# Tuning an antibody Fv against a SnoaL-like domain-containing protein

The target is a SnoaL-like domain-containing protein: MTTTPAIIQRYFELAPGQDTEAYFALFADDALVEDEGAEHKGIDAIRGWRTEVPPVEYTITDVEPVGDGVVVTCTITGDFPGSPFAGLKHHFEEFDENHVRVLRIRP

The starting Fv is: VH: QVQLVQSGAEVKKPGSSVKVSCKASGYIFTDFEISWVRQAPGQGLEWIGGIRPFNDKTNYNAKFQGRVTITVDKSTTTAYMELSSLRSEDTAVYFCARAKSLLYDRGMDVWGQGTTVTVSS VL: DIQMTQSPSSLSASVGDRVTITCKASQSVKKYLAWYQQKPGKAPKFLIYAASKLESGVPDRFSGSGSGTDFTLTISSLQPEDFATYFCQQLRNDPFTFGQGTKLEIK

The predicted pose of the binder on its target:
């Protein structure tokens, strides 16, 4: 069916892991991440944002092309109050084979 | 202006049920969890349960399990709490409140004005 | 259930005083701890989240500290509007229990 783009596969491989520099290398220097209703613009803000996020494990339940982007639906688990949270969506709105430029994380 | 507006005071007999409403406005209703908290006269705060409106998932304080039902109506952005088999010790002010976020920072940042429920013969 | 015990149950203080209220959890709640202020006949007002982060619009004379089981709310210079009852709430595990409250009265 639809093949998940390699950059997005790498995102979910790196997101729970310990190699934080490889994770941040996924983002363009001018990237935007929205999470929990707040926007984090540029790589310095994204680094700050990620240090505040607790460890999260992902179970992907759907991958859907939407326009020129991709929406990944997942269940997240971890030692945080909202766990488990099913139906969390990662909207990869702008990306190329090397970098994510716009990511929005929403229910 | 984020706002939660609750239904008016209720006087109930023991053994009956009460259903309190909580109308939300000024924000995207499905982006936040709604909780219910009560406060008996002169007492502290007691968490009853909560609901995630986007998928109707509920969690309840086991103390109330079997007597409480929390629901939402997304079309009217209204949450409801129904408590059955009322007893005099259920006399309290009942609050609805919005959790600050769905995941990490779940403190209750916006509260309704409270609904007084009096249970007496 | 996680029990939350506040100390003291009540205290008297004067305008300008530094006030400290403590909250102890029966087991670790990590940083998932909130503080609220409540005046008679009113709903609680959100002050502090994640043990130490100040909610928008809350005066900076309020501060929170601690993690795990021991938490403190401090008011650095008490104002007339600060006379109220203060509650902590753990938000790590349901049921999301409150402390019994600390009534702060004018001396």
């Amino acid at each position: 069916m639809t093949t998940t783009p390699a950059i997005i596969q790498r995102y979910f491989e790196l997101a729970p892991g310990q190699d934080t520099e490889a994770y941040f290398a996924l983002f363009a220097d001018d990237a935007l991440v929205e999470d929990e209703g707040a926007e984090h613009k540029g790589i310095d803000a994204i680094r700050g944002w990620r240090t505040e996020v607790p460890p999260v494990e992902y179970t992907i339940t759907d991958v859907e092309p939407v326009g020129d982007g991709v929406v990944v639906t997942c269940t997240i688990t971890g030692d945080f109050p909202g766990s488990p949270f099913a139906g969390l969506k990662h909207h990869f709105e702008e990306f190329d084979e090397n970098h994510v430029r716009v990511l929005r994380i929403r229910p | 202006q984020v706002q939660l507006v609750q239904s008016g005071a209720e006087v109930k007999k023991p053994g009956s049920s009460v259903k309190v409403s909580c109308k939300a406005s000024g924000y995207i209703f499905t982006d936040f969890e709604i909780s219910w908290v009560r406060q008996a006269p002169g007492q502290g705060l007691e968490w009853i349960g909560g609901i995630r409106p986007f998928n109707d998932k509920t969690n309840y304080n086991a103390k109330f399990q079997g007597r409480v039902t929390i629901t939402v109506d997304k079309s009217t952005t209204t949450a409801y709490m129904e408590l059955s088999s009322l007893r005099s010790e259920d006399t309290a002010v009942y609050f609805c409140a919005r959790a600050k976020s769905l995941l990490y920072d779940r403190g209750m940042d916006v509260w309704g004005q409270g609904t007084t429920v009096t249970v007496s013969s | 259930d996680i029990q939350m015990t506040q100390s003291p149950s009540s205290l008297s203080a004067s305008v300008g005083d530094r006030v400290t209220i403590t909250c102890k959890a029966s087991q670790s709640v990590k940083k998932y701890l909130a503080w609220y202020q409540q005046k008679p006949g009113k709903a609680p007002k959100f002050l502090i989240y994640a043990a130490s982060k100040l909610e928008s619009g809350v005066p900076d004379r309020f501060s929170g500290s601690g993690s795990g089981t021991d938490f403190t709310l401090t008011i650095s210079s008490l104002q007339p509007e600060d006379f109220a009852t203060y509650f902590c709430q753990q938000l790590r595990n349901d049921p999301f229990t409150f402390g019994q409250g600390t009534k702060l009265e004018i001396k």

All structures and binding outcomes here are predictions, with no measured affinities behind them.

## CDR-H3 and the surface around target Glu36

Round 1 combines VH S101D/L103V/R106K with VL K53E (numbering runs sequentially along each chain). VH Ser101 hydrogen-bonds to target Glu36, VH Leu103 lies against target Glu36, Ile76 and Phe85, VH Arg106 contacts target Pro81, and VL Lys53 pairs with target Glu52. The variant is expected to be a weaker binder than the start. No reliable pose emerges, but both new carboxylates could face glutamates and be repelled.

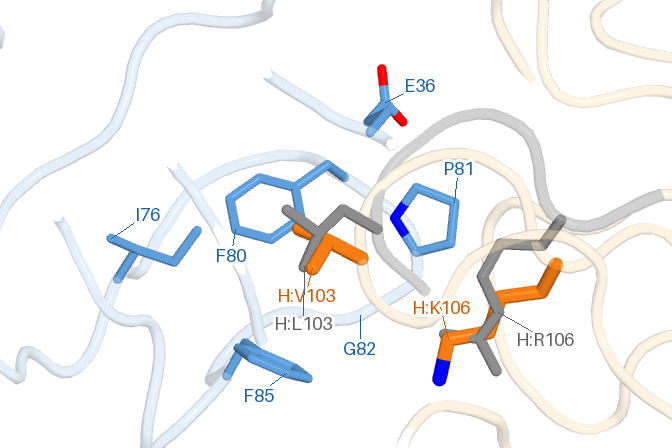
VH L103V/R106K near target Glu36, Pro81 and Phe85, with old side chains gray, new ones orange and target residues blue. Here and below, any dashes link polar atoms that lie close in one sampled model; the text counts only contacts that most of the models share.

Round 2 returns to the start with VH L102F/L103V/Y104F. Flanking VH Leu103, VH Leu102 touches target Phe85 and Pro107, and VH Tyr104 touches target Glu36, Pro54 and Phe80. The set is computed to be favorable and becomes the best design so far.

VH Phe102 now spans target Glu36, Leu88, Arg106 and Pro107, with a backbone hydrogen bond to that glutamate. VH Val103 meets target Phe80 and Phe85, and VH Phe104 trades target Glu36 for Val56. A better fit to these mostly nonpolar residues probably outweighs the hydrogen bonds lost by VH Arg52 and VL Lys30, though no single change can take the credit.

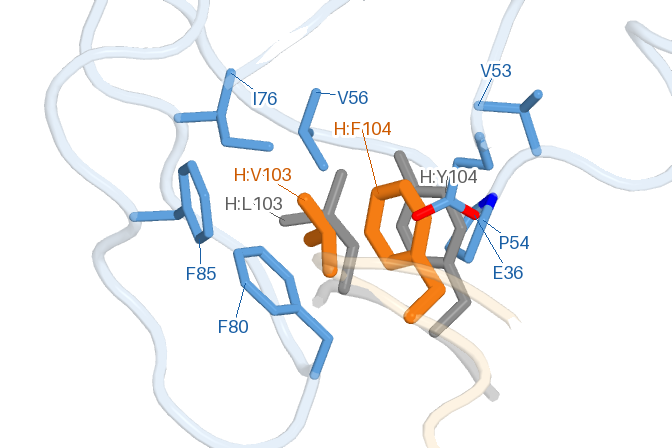
VH L103V/Y104F near target Pro54, Val56, Phe80 and Phe85.

Round 3 tries VH F54I/V103E. VH Phe54 rests on target Phe85 and Pro107, and VH Val103 on target Phe80 and Phe85. A much weaker binder is expected, and its placement is uncertain. Putting a charge against aromatic rings likely costs hydration without supplying a partner.

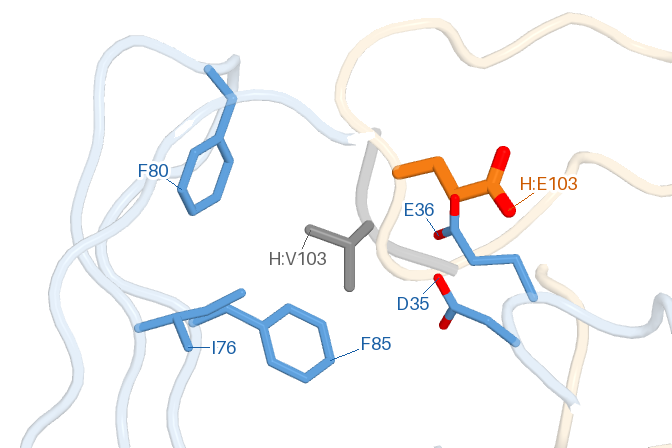
VH V103E, laid onto the earlier design's pose, near target Glu36, Phe80 and Phe85.

Round 4 makes VH D31T/V103N/F104V and VL L91I. VH Asp31 touches target Pro107, VH Val103 and Phe104 share target Phe80, and VL Leu91 grazes target Pro81. This is computed to be strongly unfavorable. Without a dependable pose, one can only suspect that a polar amide and a shorter side chain cover the hydrophobic patch poorly.

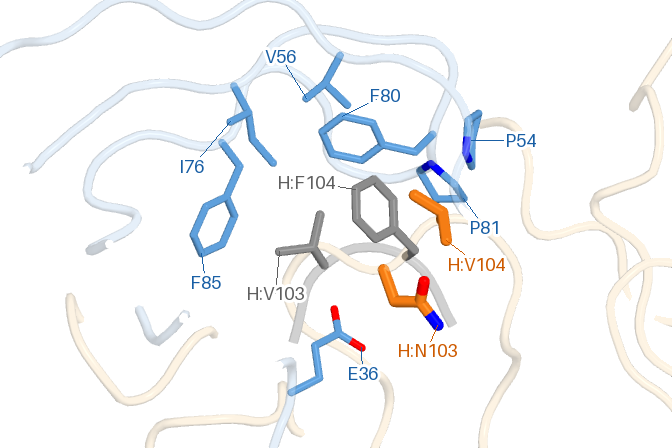
VH V103N/F104V near target Pro54, Phe80 and Phe85.

Round 5 brings VH F102D/F104W and VL R92Y. The two VH rings reach target Leu88 and Val56 respectively, while VL Arg92 forms a salt bridge with target Asp79. The result is expected to be a far weaker binder. Its contacts cannot be trusted, but charging a nonpolar contact and removing an ion pair could both hurt.

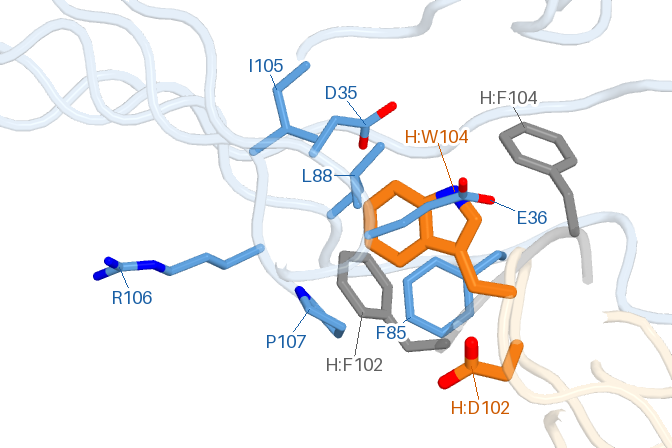
VH F102D/F104W, with target Glu36, Leu88, Arg106 and Pro107.

## The rim near target Pro107 and Glu52

Round 6 pairs VH D31T with VL K53P. VH Asp31 leans on target Pro107, and VL Lys53 bridges to target Glu52. The pair is computed to be unfavorable. The threonine only brushes target Pro107 and the new proline makes no lasting contact, so the missing salt bridge is a plausible cost.

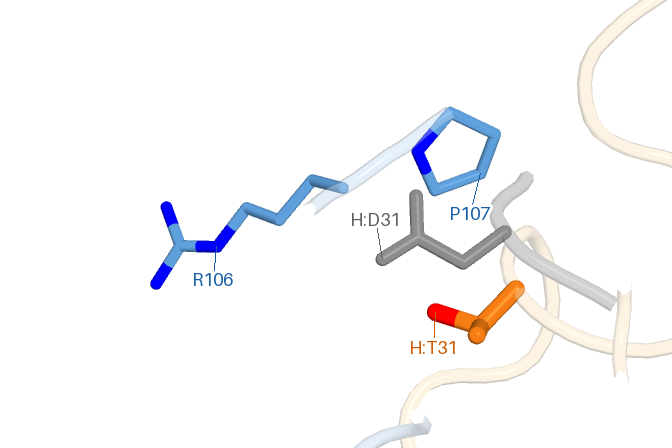
VH D31T beside target Arg106 and Pro107.

## The CDR-H3 rings and their neighbors

Round 7 tests VH F32I/F102Y/F104I. VH Phe32 touches target Glu36, while the CDR-H3 rings cover target Leu88 and Val56. Binding is expected to weaken. VH Ile32 disengages, VH Tyr102 meets target Gly37 instead of Leu88, and VH Ile104 misses target Val56, suggesting thinner hydrophobic coverage.

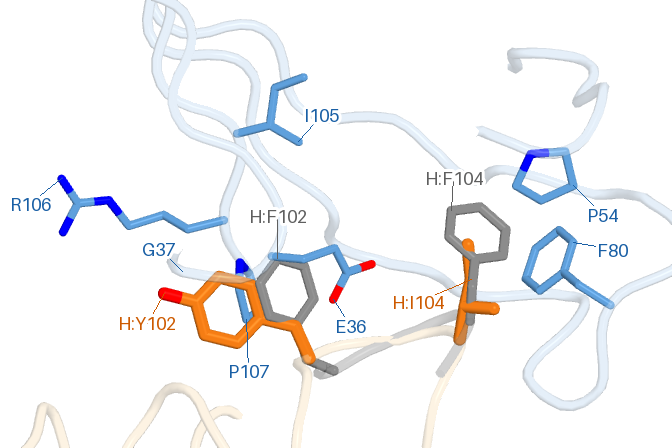
VH F102Y/F104I near target Gly37, Pro54, Phe80 and Pro107.

Round 8 applies VH F102M/V103L/F104G to the stretch covering target Leu88, Phe85, Phe80, Pro54 and Val56. It is computed to be highly unfavorable. The methionine misses target Leu88, the leucine lacks the backbone bond to target Glu36, and the glycine leaves target Pro54 and Val56. Losing both rings probably removes too much packing.

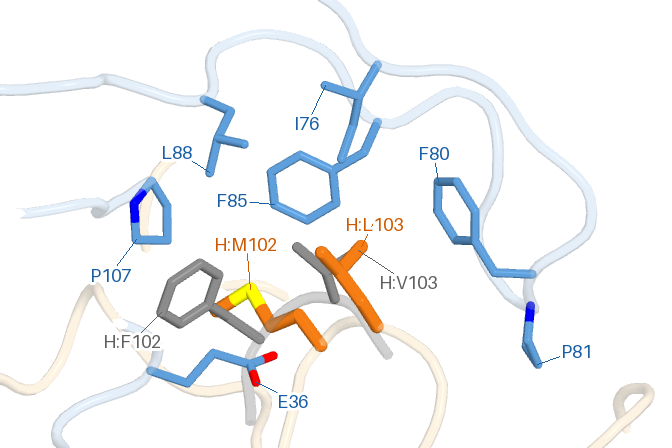
VH F102M/V103L near target Ile76, Phe85 and Leu88.

Round 9 combines VH F32S/F104Y with VL K30G. These residues contact target Glu36, the Pro54/Val56/Phe80 patch and Asp79, respectively. The design is expected to be a weaker binder, so round 2 remains the best design so far. The serine and glycine lose contact, and VH Tyr104 again meets target Glu36 instead of Val56. The vanished salt bridge to target Asp79 may contribute too.

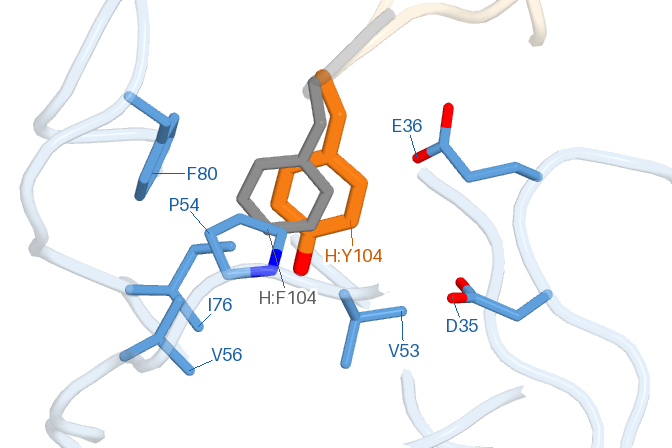
VH F104Y near target Glu36, Pro54, Val56 and Phe80.

## The CDR-H3 flanks and adjoining contacts

Round 10 makes VH S101G/D105I. VH Ser101 hydrogen-bonds to target Glu36, which VH Asp105 only skims. The pair is computed to be favorable and is carried forward. Neither new residue makes much contact, but VH Arg106 gains a salt bridge to target Glu36 and a hydrogen bond to the target Glu52 backbone, while VH Val103 reaches target Leu88. VH Phe102 loses its backbone bond. Glycine's flexibility and the removal of a negative charge may let the loop settle against this acidic surface.

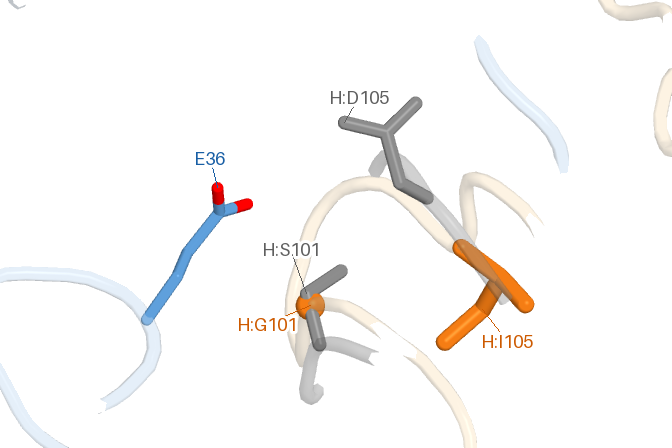
VH S101G/D105I beside target Glu36.

Round 11 tries VH R52G/F104H. VH Arg52 lies on target Phe85, and VH Phe104 on target Pro54, Val56 and Phe80. A weaker binder than the round 10 design is expected. The glycine has no stable contact, the histidine meets target Pro81 instead, and VL Arg92 loses its salt bridge. Histidine may be too polar for the patch.

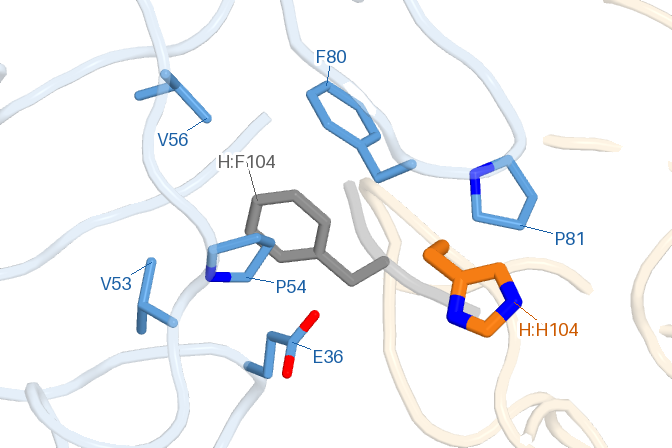
VH F104H near target Pro54, Val56, Phe80 and Pro81.

Round 12 makes VH F104K/R106K, replacing that same ring and the arginine holding target Glu36 and Glu52. The changes are computed to be unfavorable. VH Lys104 misses target Val56, and VH Lys106 keeps the salt bridge but not the backbone bond. Lysine likely reproduces neither a ring's broad surface nor arginine's spread of hydrogen-bond donors.

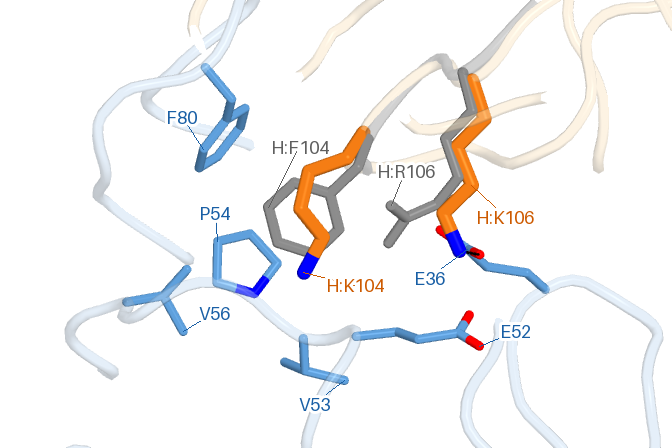
VH F104K/R106K near target Glu36, Glu52, Val56 and Phe80.

Round 13 joins VH G101T/F102Y to VL Y32F. VH Gly101 grazes target Glu36, VH Phe102's partners include target Leu88 and Ile105, and VL Tyr32 lightly touches target Asp79 and Phe80. This is expected to be a weaker binder. VH Thr101 rests against target Glu36, and VH Tyr102 hydrogen-bonds to target Glu36 and Gly37 but leaves Leu88 and Ile105. VL Phe32 disengages. The added polar contacts apparently do not repay the losses.

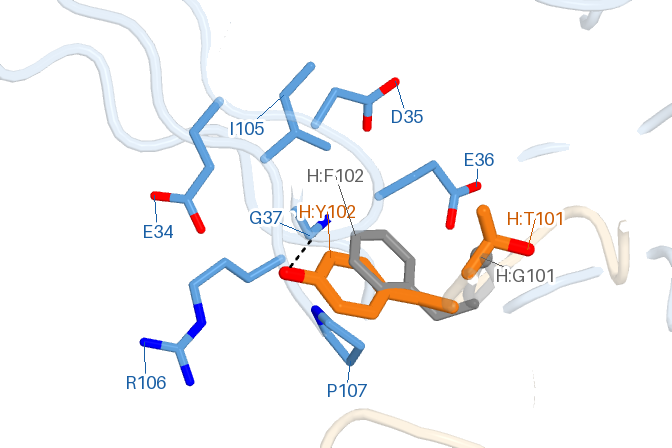
VH G101T/F102Y near target Glu36, Gly37 and Ile105.

Round 14 tests VH F32K/G101R/F104Y with VL Y32V. VH Phe32 and Gly101 border target Glu36, while VH Phe104 and VL Tyr32 border target Phe80. The set is computed to be very unfavorable. No trustworthy pose explains why, although adding positive charge near a glutamate is evidently not enough.

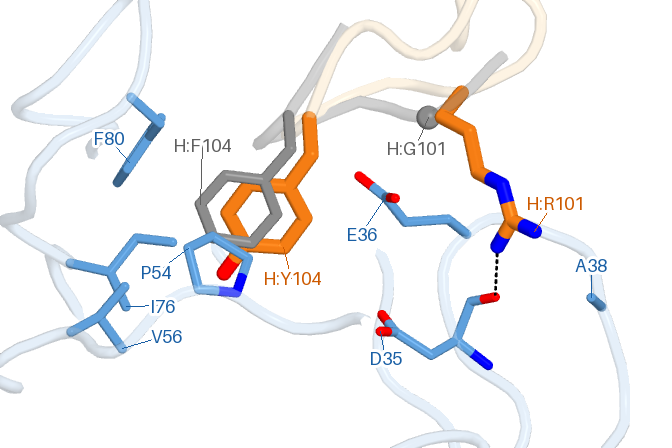
VH G101R/F104Y near target Asp35, Glu36, Pro54 and Phe80.

## The periphery and target Arg106

Round 15 combines VH I28Y/D109A with VL K31N/N93S. VH Ile28 touches target Arg106, VL Asn93 brushes target Pro81, and the other two have no persistent contact. The variant is expected to be a stronger binder and is kept. Of the new residues, only VH Tyr28 contacts the target, again at Arg106. Elsewhere, VH Phe102 regains its backbone bond to target Glu36, and VL Tyr32 settles onto target Pro81. The benefit may be indirect, and the contacts do not single out a cause.

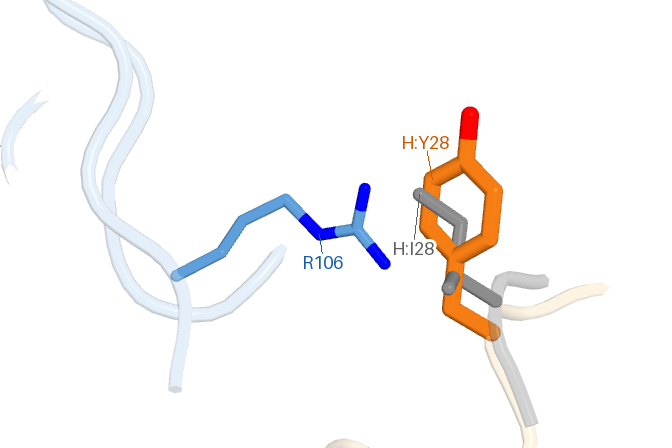
VH I28Y beside target Arg106.

## The whole interface

The overall best design carries VH I28Y/S101G/L102F/L103V/Y104F/D105I/D109A and VL K31N/N93S, and is expected to be a much stronger binder than the start: VH: QVQLVQSGAEVKKPGSSVKVSCKASGYYFTDFEISWVRQAPGQGLEWIGGIRPFNDKTNYNAKFQGRVTITVDKSTTTAYMELSSLRSEDTAVYFCARAKGFVFIRGMAVWGQGTTVTVSS VL: DIQMTQSPSSLSASVGDRVTITCKASQSVKNYLAWYQQKPGKAPKFLIYAASKLESGVPDRFSGSGSGTDFTLTISSLQPEDFATYFCQQLRSDPFTFGQGTKLEIK

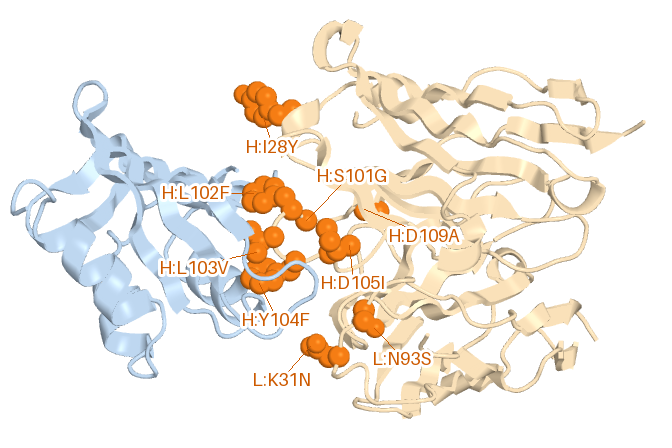
The final complex, with the target pale blue, the binder pale orange and side chains that differ from the start as orange spheres.

The predictions favor a hydrophobic CDR-H3 tip: VH Phe102 on target Leu88 and Pro107, compact VH Val103 on target Phe80 and Phe85, and VH Phe104 on target Pro54, Val56 and Phe80. VH Phe32 and Phe54 add aromatic support, and the preferred loop has glycine at VH 101 together with isoleucine at VH 105.

Around that core, they favor matched charges: VH Arg106 with target Glu36, VL Lys30 and Arg92 with target Asp79, and VH Asp31 with target Arg106. They disfavor polar or charged tip residues, shrinking or hydroxylating the tip's rings, and stripping salt bridges from the rim. Every round changes several residues, so each preference is inferred from combinations.